Researcher: The target is chloroplast NAD(P)H-quinone oxidoreductase subunit J from Guizotia abyssinica: MQGNLSAWLVKHALIHRSLGFDYQGIETLQIKPGDWHSIAVILYVYGYNYLRSQCAYDVAPGGLLASVYHLTRIEYGVDQPEEVCIKVFAPRRDPRIPSVFWVWKSVDFQERESYDMLGISYDNHPRLKRILMPESWIGWPLRKDYIAPNFYEIQDAH

The starting design is a 65-residue minibinder: GMDEQIFKLFKVAERFVKNQKNPEKYEKIAQKLKEMAMKAIDSGDEEEYEKVMEMIFEFVKELLQ

Predicted starting complex, target first:
Amino acid sequence: MQGNLSAWLVKHALIHRSLGFDYQGIETLQIKPGDWHSIAVILYVYGYNYLRSQCAYDVAPGGLLASVYHLTRIEYGVDQPEEVCIKVFAPRRDPRIPSVFWVWKSVDFQERESYDMLGISYDNHPRLKRILMPESWIGWPLRKDYIAPNFYEIQDAH
Amino acid sequence: GMDEQIFKLFKVAERFVKNQKNPEKYEKIAQKLKEMAMKAIDSGDEEEYEKVMEMIFEFVKELLQ
């Protein structure tokens, strides 16, 4: 079953993979990192001018990392906004995804959080630094293969 | 930074300009917008930069119609 956004992307020869609809009826697409910035610009001008959320997760140990975007199309005089979900997968080793900060400024801290927790590098983000963990922290806490450091080495216990 | 974003935006626009019936018209508009954006970056005028960015997004929207 092909959604409206997937059909529109096919019409414009924009490379993607449809992942179907979630239980809420939200069309979900997979887009490769190399295509993401271009498609993000196109989605913005198509009318998806509101980024509801960005988050990231570790798909499986030894597998891919995912960056997930929920975009909302809100038009004046329309009572039912349209929402889509975009997933961009990156390899666990040296994961690089284009930042969409310059398309949706609201993604700023969410990309920083994803970097901090999972180690995804968001290329061309203006200030990609840890926001939750200390700058000296080693490792990516939300990866499924993460092993917490010895607390005696990190904090002065006692 | 801002200049890398401008480069990437015009890579997107260039793709669709080539598909237009009158690409020379749109190439001239694109060049003018690029010059305006680079001038805003060089002057440090963030308000003008944002204004030009909106103009570039509207330009891309027109190319997709």

How does it sit?

Modeller: All structures and binding outcomes here are computed, not measured. Binder helices 1 and 3 cover a target helix, with L9, V12, F16, F57, V60 and L64 around the target's hydrophobic V41, I42, Y44 and V45. Binder Q5 hydrogen-bonds to target H37, and binder E50 forms a salt bridge with target K105. Each mutant is compared with the parent sequence, the best design so far, and all substitutions are in the binder.

Researcher: E4 touches target N124, while L9, V12 and F57 line that helix. Does E4H+L9V+V12L+F57W undermine what the parent sequence does well?

Modeller: Yes, predicted binding weakens. W57 hydrogen-bonds to the target's W102 backbone but leaves V45, and binder Q5 and K8 lose their contacts with target H37. No single substitution can be blamed.

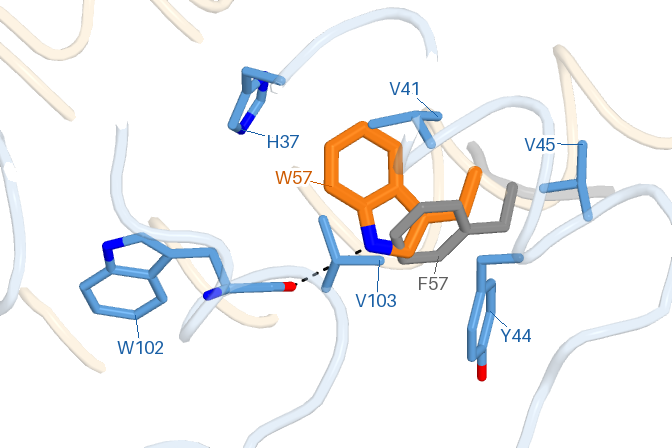
F57W near target V41, Y44, V45 and W102, with the old side chain gray, the new one orange and target residues blue. Dashes in these pictures mark polar contacts in a single prediction; the text goes by what most predictions agree on, which may be fewer bonds.

Researcher: D3, I6 and Q20 have no steady target contact; F57 rests against target V41, Y44 and V45. Would D3K+I6M+Q20S+F57Y tighten or loosen the grip?

Modeller: Tighten it, by prediction, so this becomes the parent sequence. Y57 adds a hydrogen bond to the target's W102 backbone, and binder K8 gains one to the backbone of target G34. The other three new residues stay off the target, and the credit cannot be assigned from this mutant.

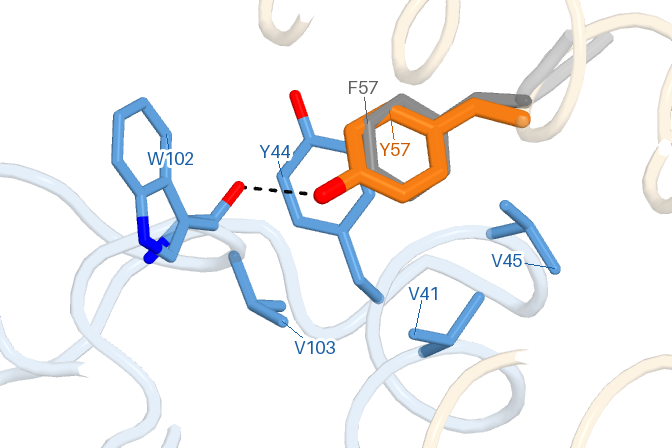
F57Y beside target V41, Y44, V45 and W102.

Researcher: Q5 now touches target H37 and hydrogen-bonds to N124. Does Q5T make the binder stick better?

Modeller: No, predicted binding is far worse, and the binder cannot be placed reliably. Shorter, branched threonine may lack glutamine's reach and suit the helix less.

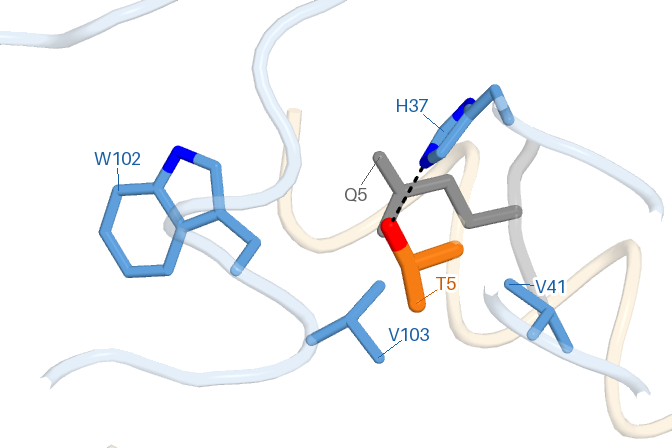
Q5T near target H37, V41 and W102, with the old binder laid onto the new pose.

Researcher: M38, in helix 2, has no lasting target contact. Is the M38F mutant worse at binding?

Modeller: No, it is predicted to be about equivalent and is not kept. F38 also stays off the target, which probably explains this.

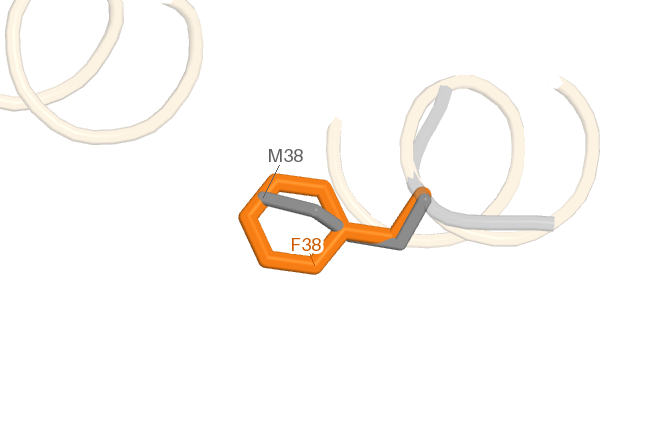
M38F, with no target residue close enough to draw.

Researcher: Q5 meets target H37 and N124, V12 grazes target L14, S38 and I42, Y49 touches target W102, and L64 target W8. True or false: Q5Y+V12F+Y49M+L64I would cost some binding.

Modeller: True, modelled binding falls. Y5 hydrogen-bonds to target D123 and F12 leans on target L14 and I42, but binder L9 and R15 lose hydrogen bonds to target S38 and A13. The added rings may displace helix 1.

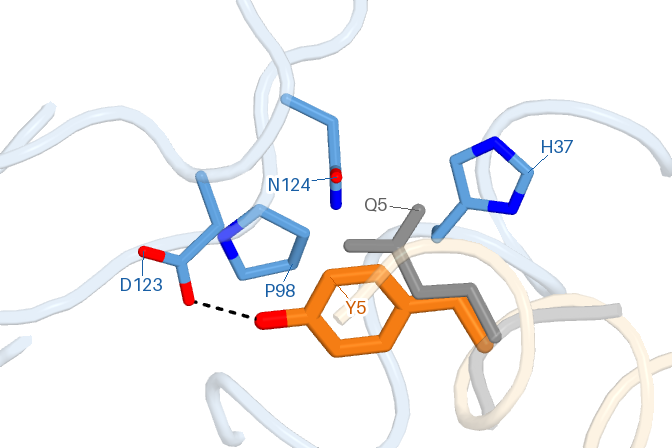
Q5Y among target H37, P98, D123 and N124.

Researcher: G1 just brushes target N124. Does G1H sacrifice binding strength?

Modeller: Yes, predicted strength drops. H1 reaches target D123 and no contact is lost elsewhere, so the contacts do not explain it.

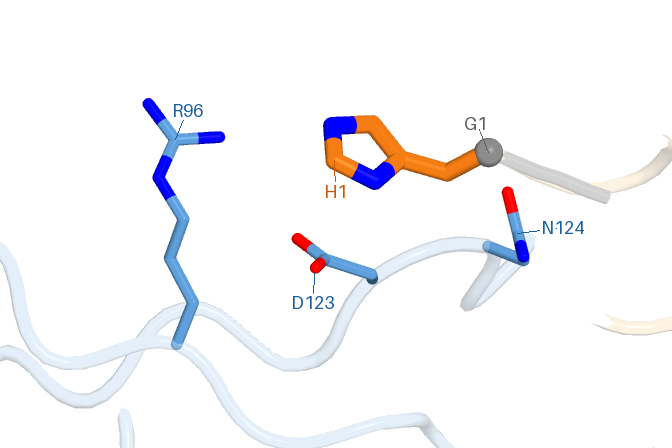
G1H near target R96, D123 and N124.

Researcher: Y57 covers target V41, Y44 and V45 and hydrogen-bonds to the W102 backbone. Does Y57F undermine the interface?

Modeller: No, it improves predicted binding and becomes the parent sequence. F57 gives up the hydrogen bond, keeps the hydrophobic contacts and adds target V103. Stripping water from the hydroxyl may cost more than its bond repays. The earlier gain therefore probably came from somewhere within D3K+I6M+Q20S.

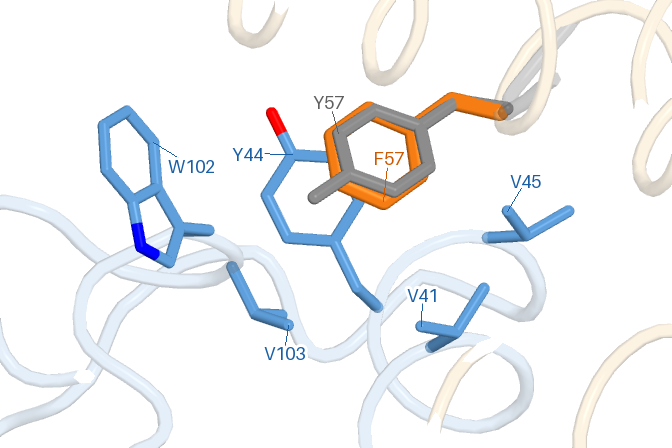
Y57F beside target V41, Y44, V45, W102 and V103.

Researcher: K8 hydrogen-bonds to the target's G34 backbone, and V12 skims target L14, S38 and I42. Would K8R+V12L tighten or loosen the grip?

Modeller: Likely neither, by prediction, so the parent sequence stays. R8 keeps the bond and L12 settles against target L14 and I42, while binder L9 loses its hydrogen bond to target S38. Gains and losses may cancel.

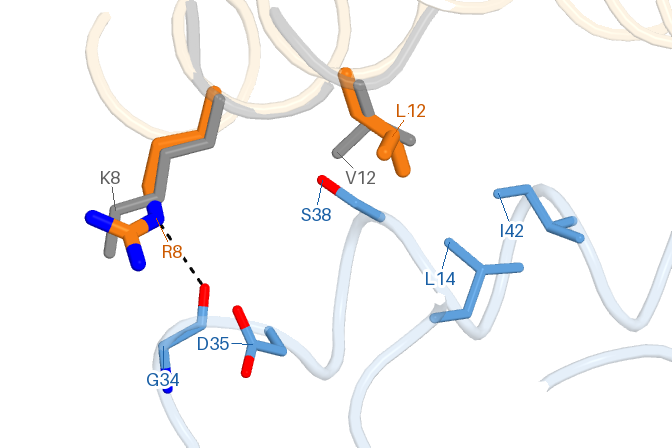
K8R+V12L near target L14, G34, S38 and I42.

Researcher: E4 and S43 lack steady target contacts, Y49 touches target W102, and E50 pairs with target K105. Does E4K+S43D+Y49F+E50D make the binder stick better?

Modeller: No, computed binding stays roughly level, and the mutant is not kept. F49 and D50 preserve those contacts, presumably because the ring and the negative charge survive.

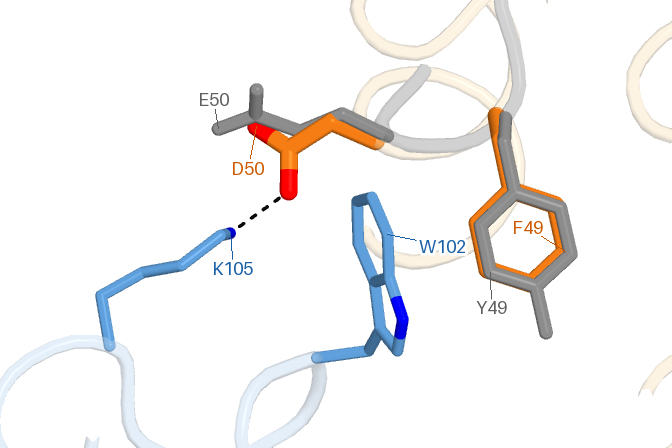
Y49F+E50D beside target W102 and K105.

Researcher: E35 is off the interface, and F57 touches target V41, Y44, V45 and V103. Is E35K+F57Y worse than the parent sequence?

Modeller: Yes, it is predicted to bind worse. Y57 regains the bond to target W102 and loses V103, again suggesting that the hydroxyl is a poor trade, though E35K may contribute.

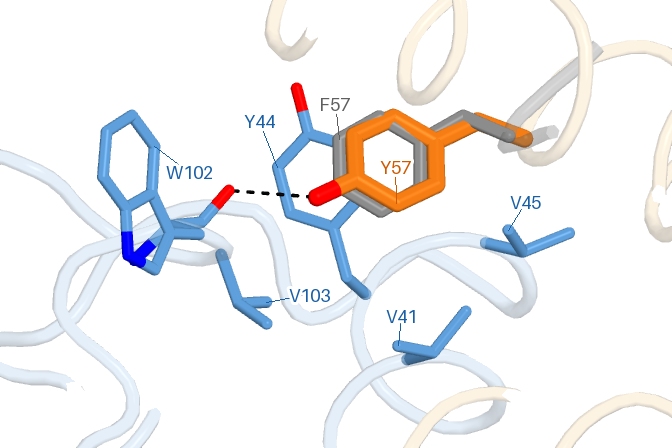
F57Y near target V41, Y44, V45, W102 and V103.

Researcher: V12 lightly meets target L14, S38 and I42, and F57 occupies its hydrophobic patch. True or false: V12I+F57Y would cost some binding.

Modeller: True, predicted binding declines. I12 sits more firmly against target L14 and I42, but Y57 again exchanges target V103 for the W102 bond. Tyrosine is the likelier cause, given the isolated comparison at 57.

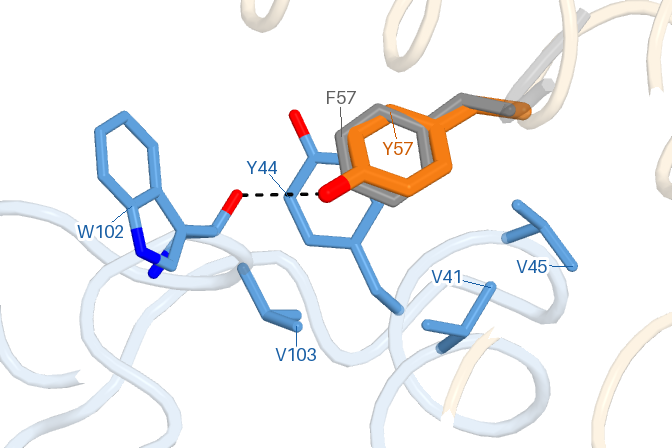
F57Y with target V41, Y44, V45, W102 and V103.

Researcher: Y49 lies against target W102, and V60 against target V45. Does Y49F+V60L sacrifice binding strength?

Modeller: No, predicted strength improves, making this the parent sequence. Both residues keep their partners, and binder M2 gains contact with target W102. Leucine may fill the space by target V45 better and favors helices more than valine. Y49F also appeared in a neutral mutant, but neither substitution is isolated.

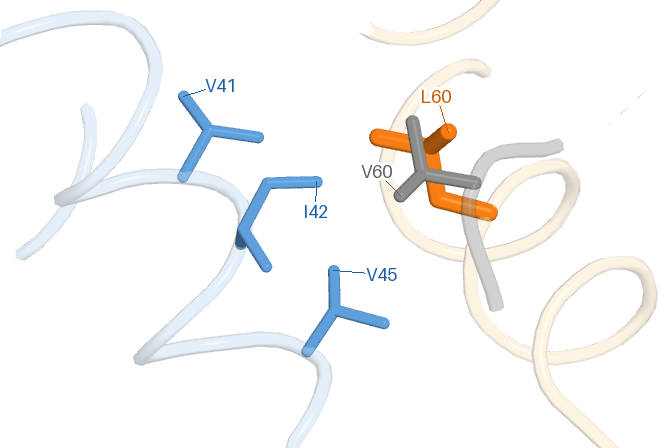
V60L beside target V41, I42 and V45.

Researcher: L9 contacts target S38 and V41, V12 target I42, and K61 target V45. E46 touches target W102 and forms a salt bridge with R127. Does L9Q+V12Y+E46V+K61L undermine that arrangement?

Modeller: Yes, predicted binding is far worse, despite new hydrogen bonds from Q9 to target S38 and Y12 to target D35. The R127 salt bridge disappears, as does binder K8's bond to target G34. Those losses, plus a polar glutamine against target V41, plausibly outweigh the additions.

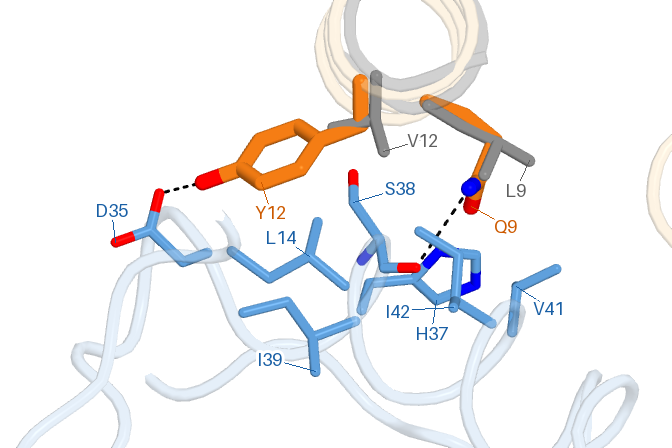
L9Q+V12Y among target L14, D35, S38, I39 and V41.

Researcher: M38 still has no steady target partner. Is M38F worse than this parent sequence?

Modeller: No, modelled binding is again about equal, and it is not kept. F38 changes no target contacts.

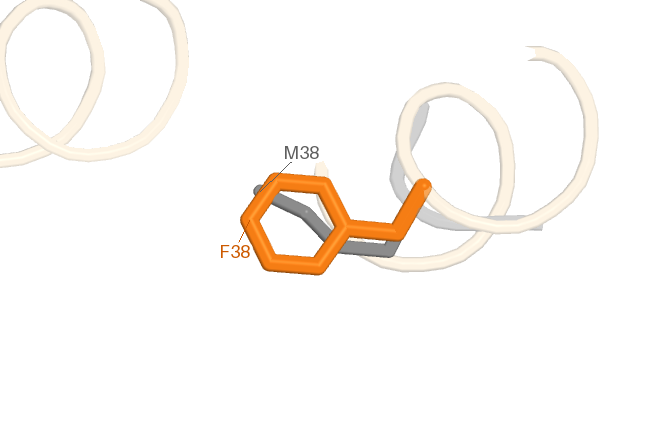
M38F, with no target residue within drawing range.

Researcher: V12 touches target I42, and F57 spans target V41, Y44 and V45. True or false: V12T+F57V would cost some binding.

Modeller: True, though the predicted loss is slight. V57 retains only target Y44, T12 merely grazes target L14 and S38, and binder E50 loses its salt bridge. Reduced hydrophobic coverage probably contributes.

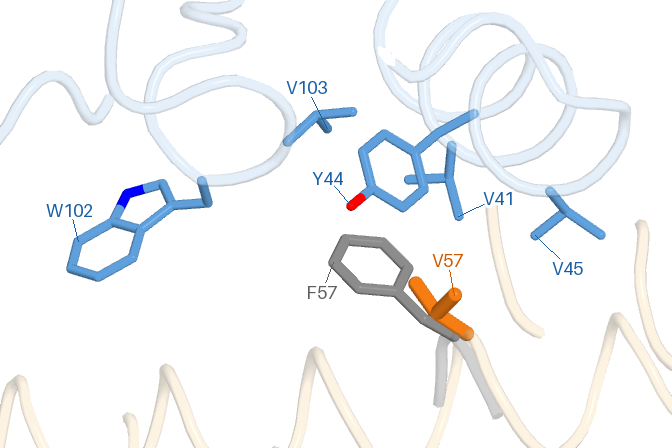
F57V near target V41, Y44 and V45.

Researcher: Q5 touches target H37 and P98, E50 pairs with target K105, L60 meets target V45, and L64 target W8 and V45. Does Q5N+E50W+L60S+L64W sacrifice binding strength?

Modeller: Yes, predicted strength falls sharply. The binder adopts a different pose, with N5 by target Y44, W50 by target W8, and S60 and W64 by target H37. Removing a salt bridge and remodelling the hydrophobic face together probably destabilizes the original fit.

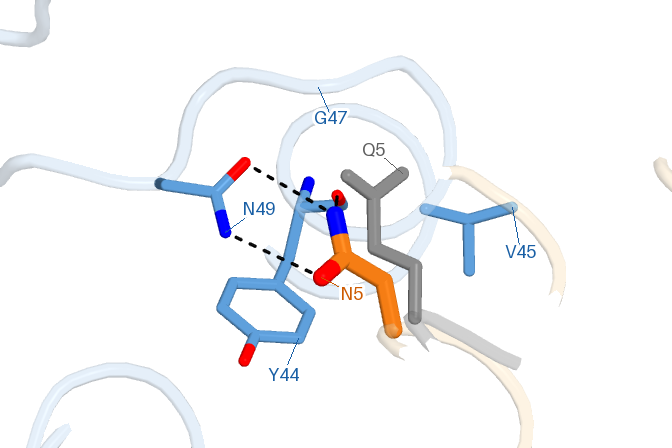
Q5N near target Y44, V45 and N49, with the old binder laid onto the new pose.

Researcher: Which design is best overall?

Modeller: D3K+I6M+Q20S+Y49F+V60L, which has a confidently modelled interface and is predicted to bind far better than the start: GMKEQMFKLFKVAERFVKNSKNPEKYEKIAQKLKEMAMKAIDSGDEEEFEKVMEMIFEFLKELLQ

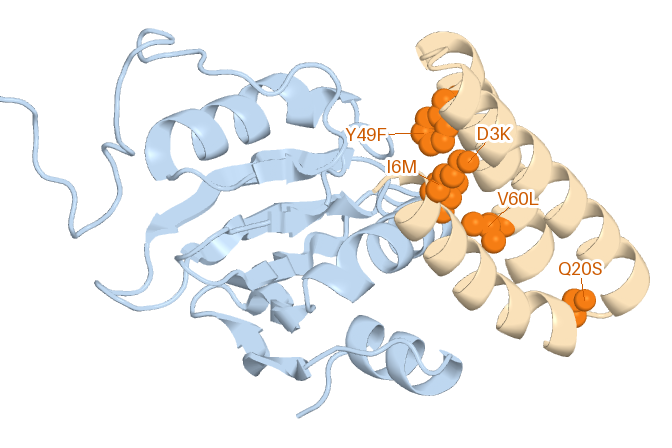
The final complex, with the target pale blue, the binder pale orange and side chains that differ from the start as orange spheres.

Researcher: What does this target want from a binder?

Modeller: The predictions favor a hydrophobic face over target V41, I42, Y44 and V45, with phenylalanine at binder position 57, leucines at 9, 60 and 64, and valine at 12, where no mutant with a larger residue improves matters. Around it, the best design has binder Q5 against target H37 and P98, a basic residue at 8 reaching target G34, an aromatic ring at 49 on target W102, and acidic residues at 46 and 50 facing target R127 and K105.

Single substitutions argue against tyrosine at 57, threonine at 5 and histidine at 1. Combined ones warn, less specifically, against polar residues at 9 or 60 and against removing the salt bridges. An extra hydrogen bond does not by itself mean better predicted binding.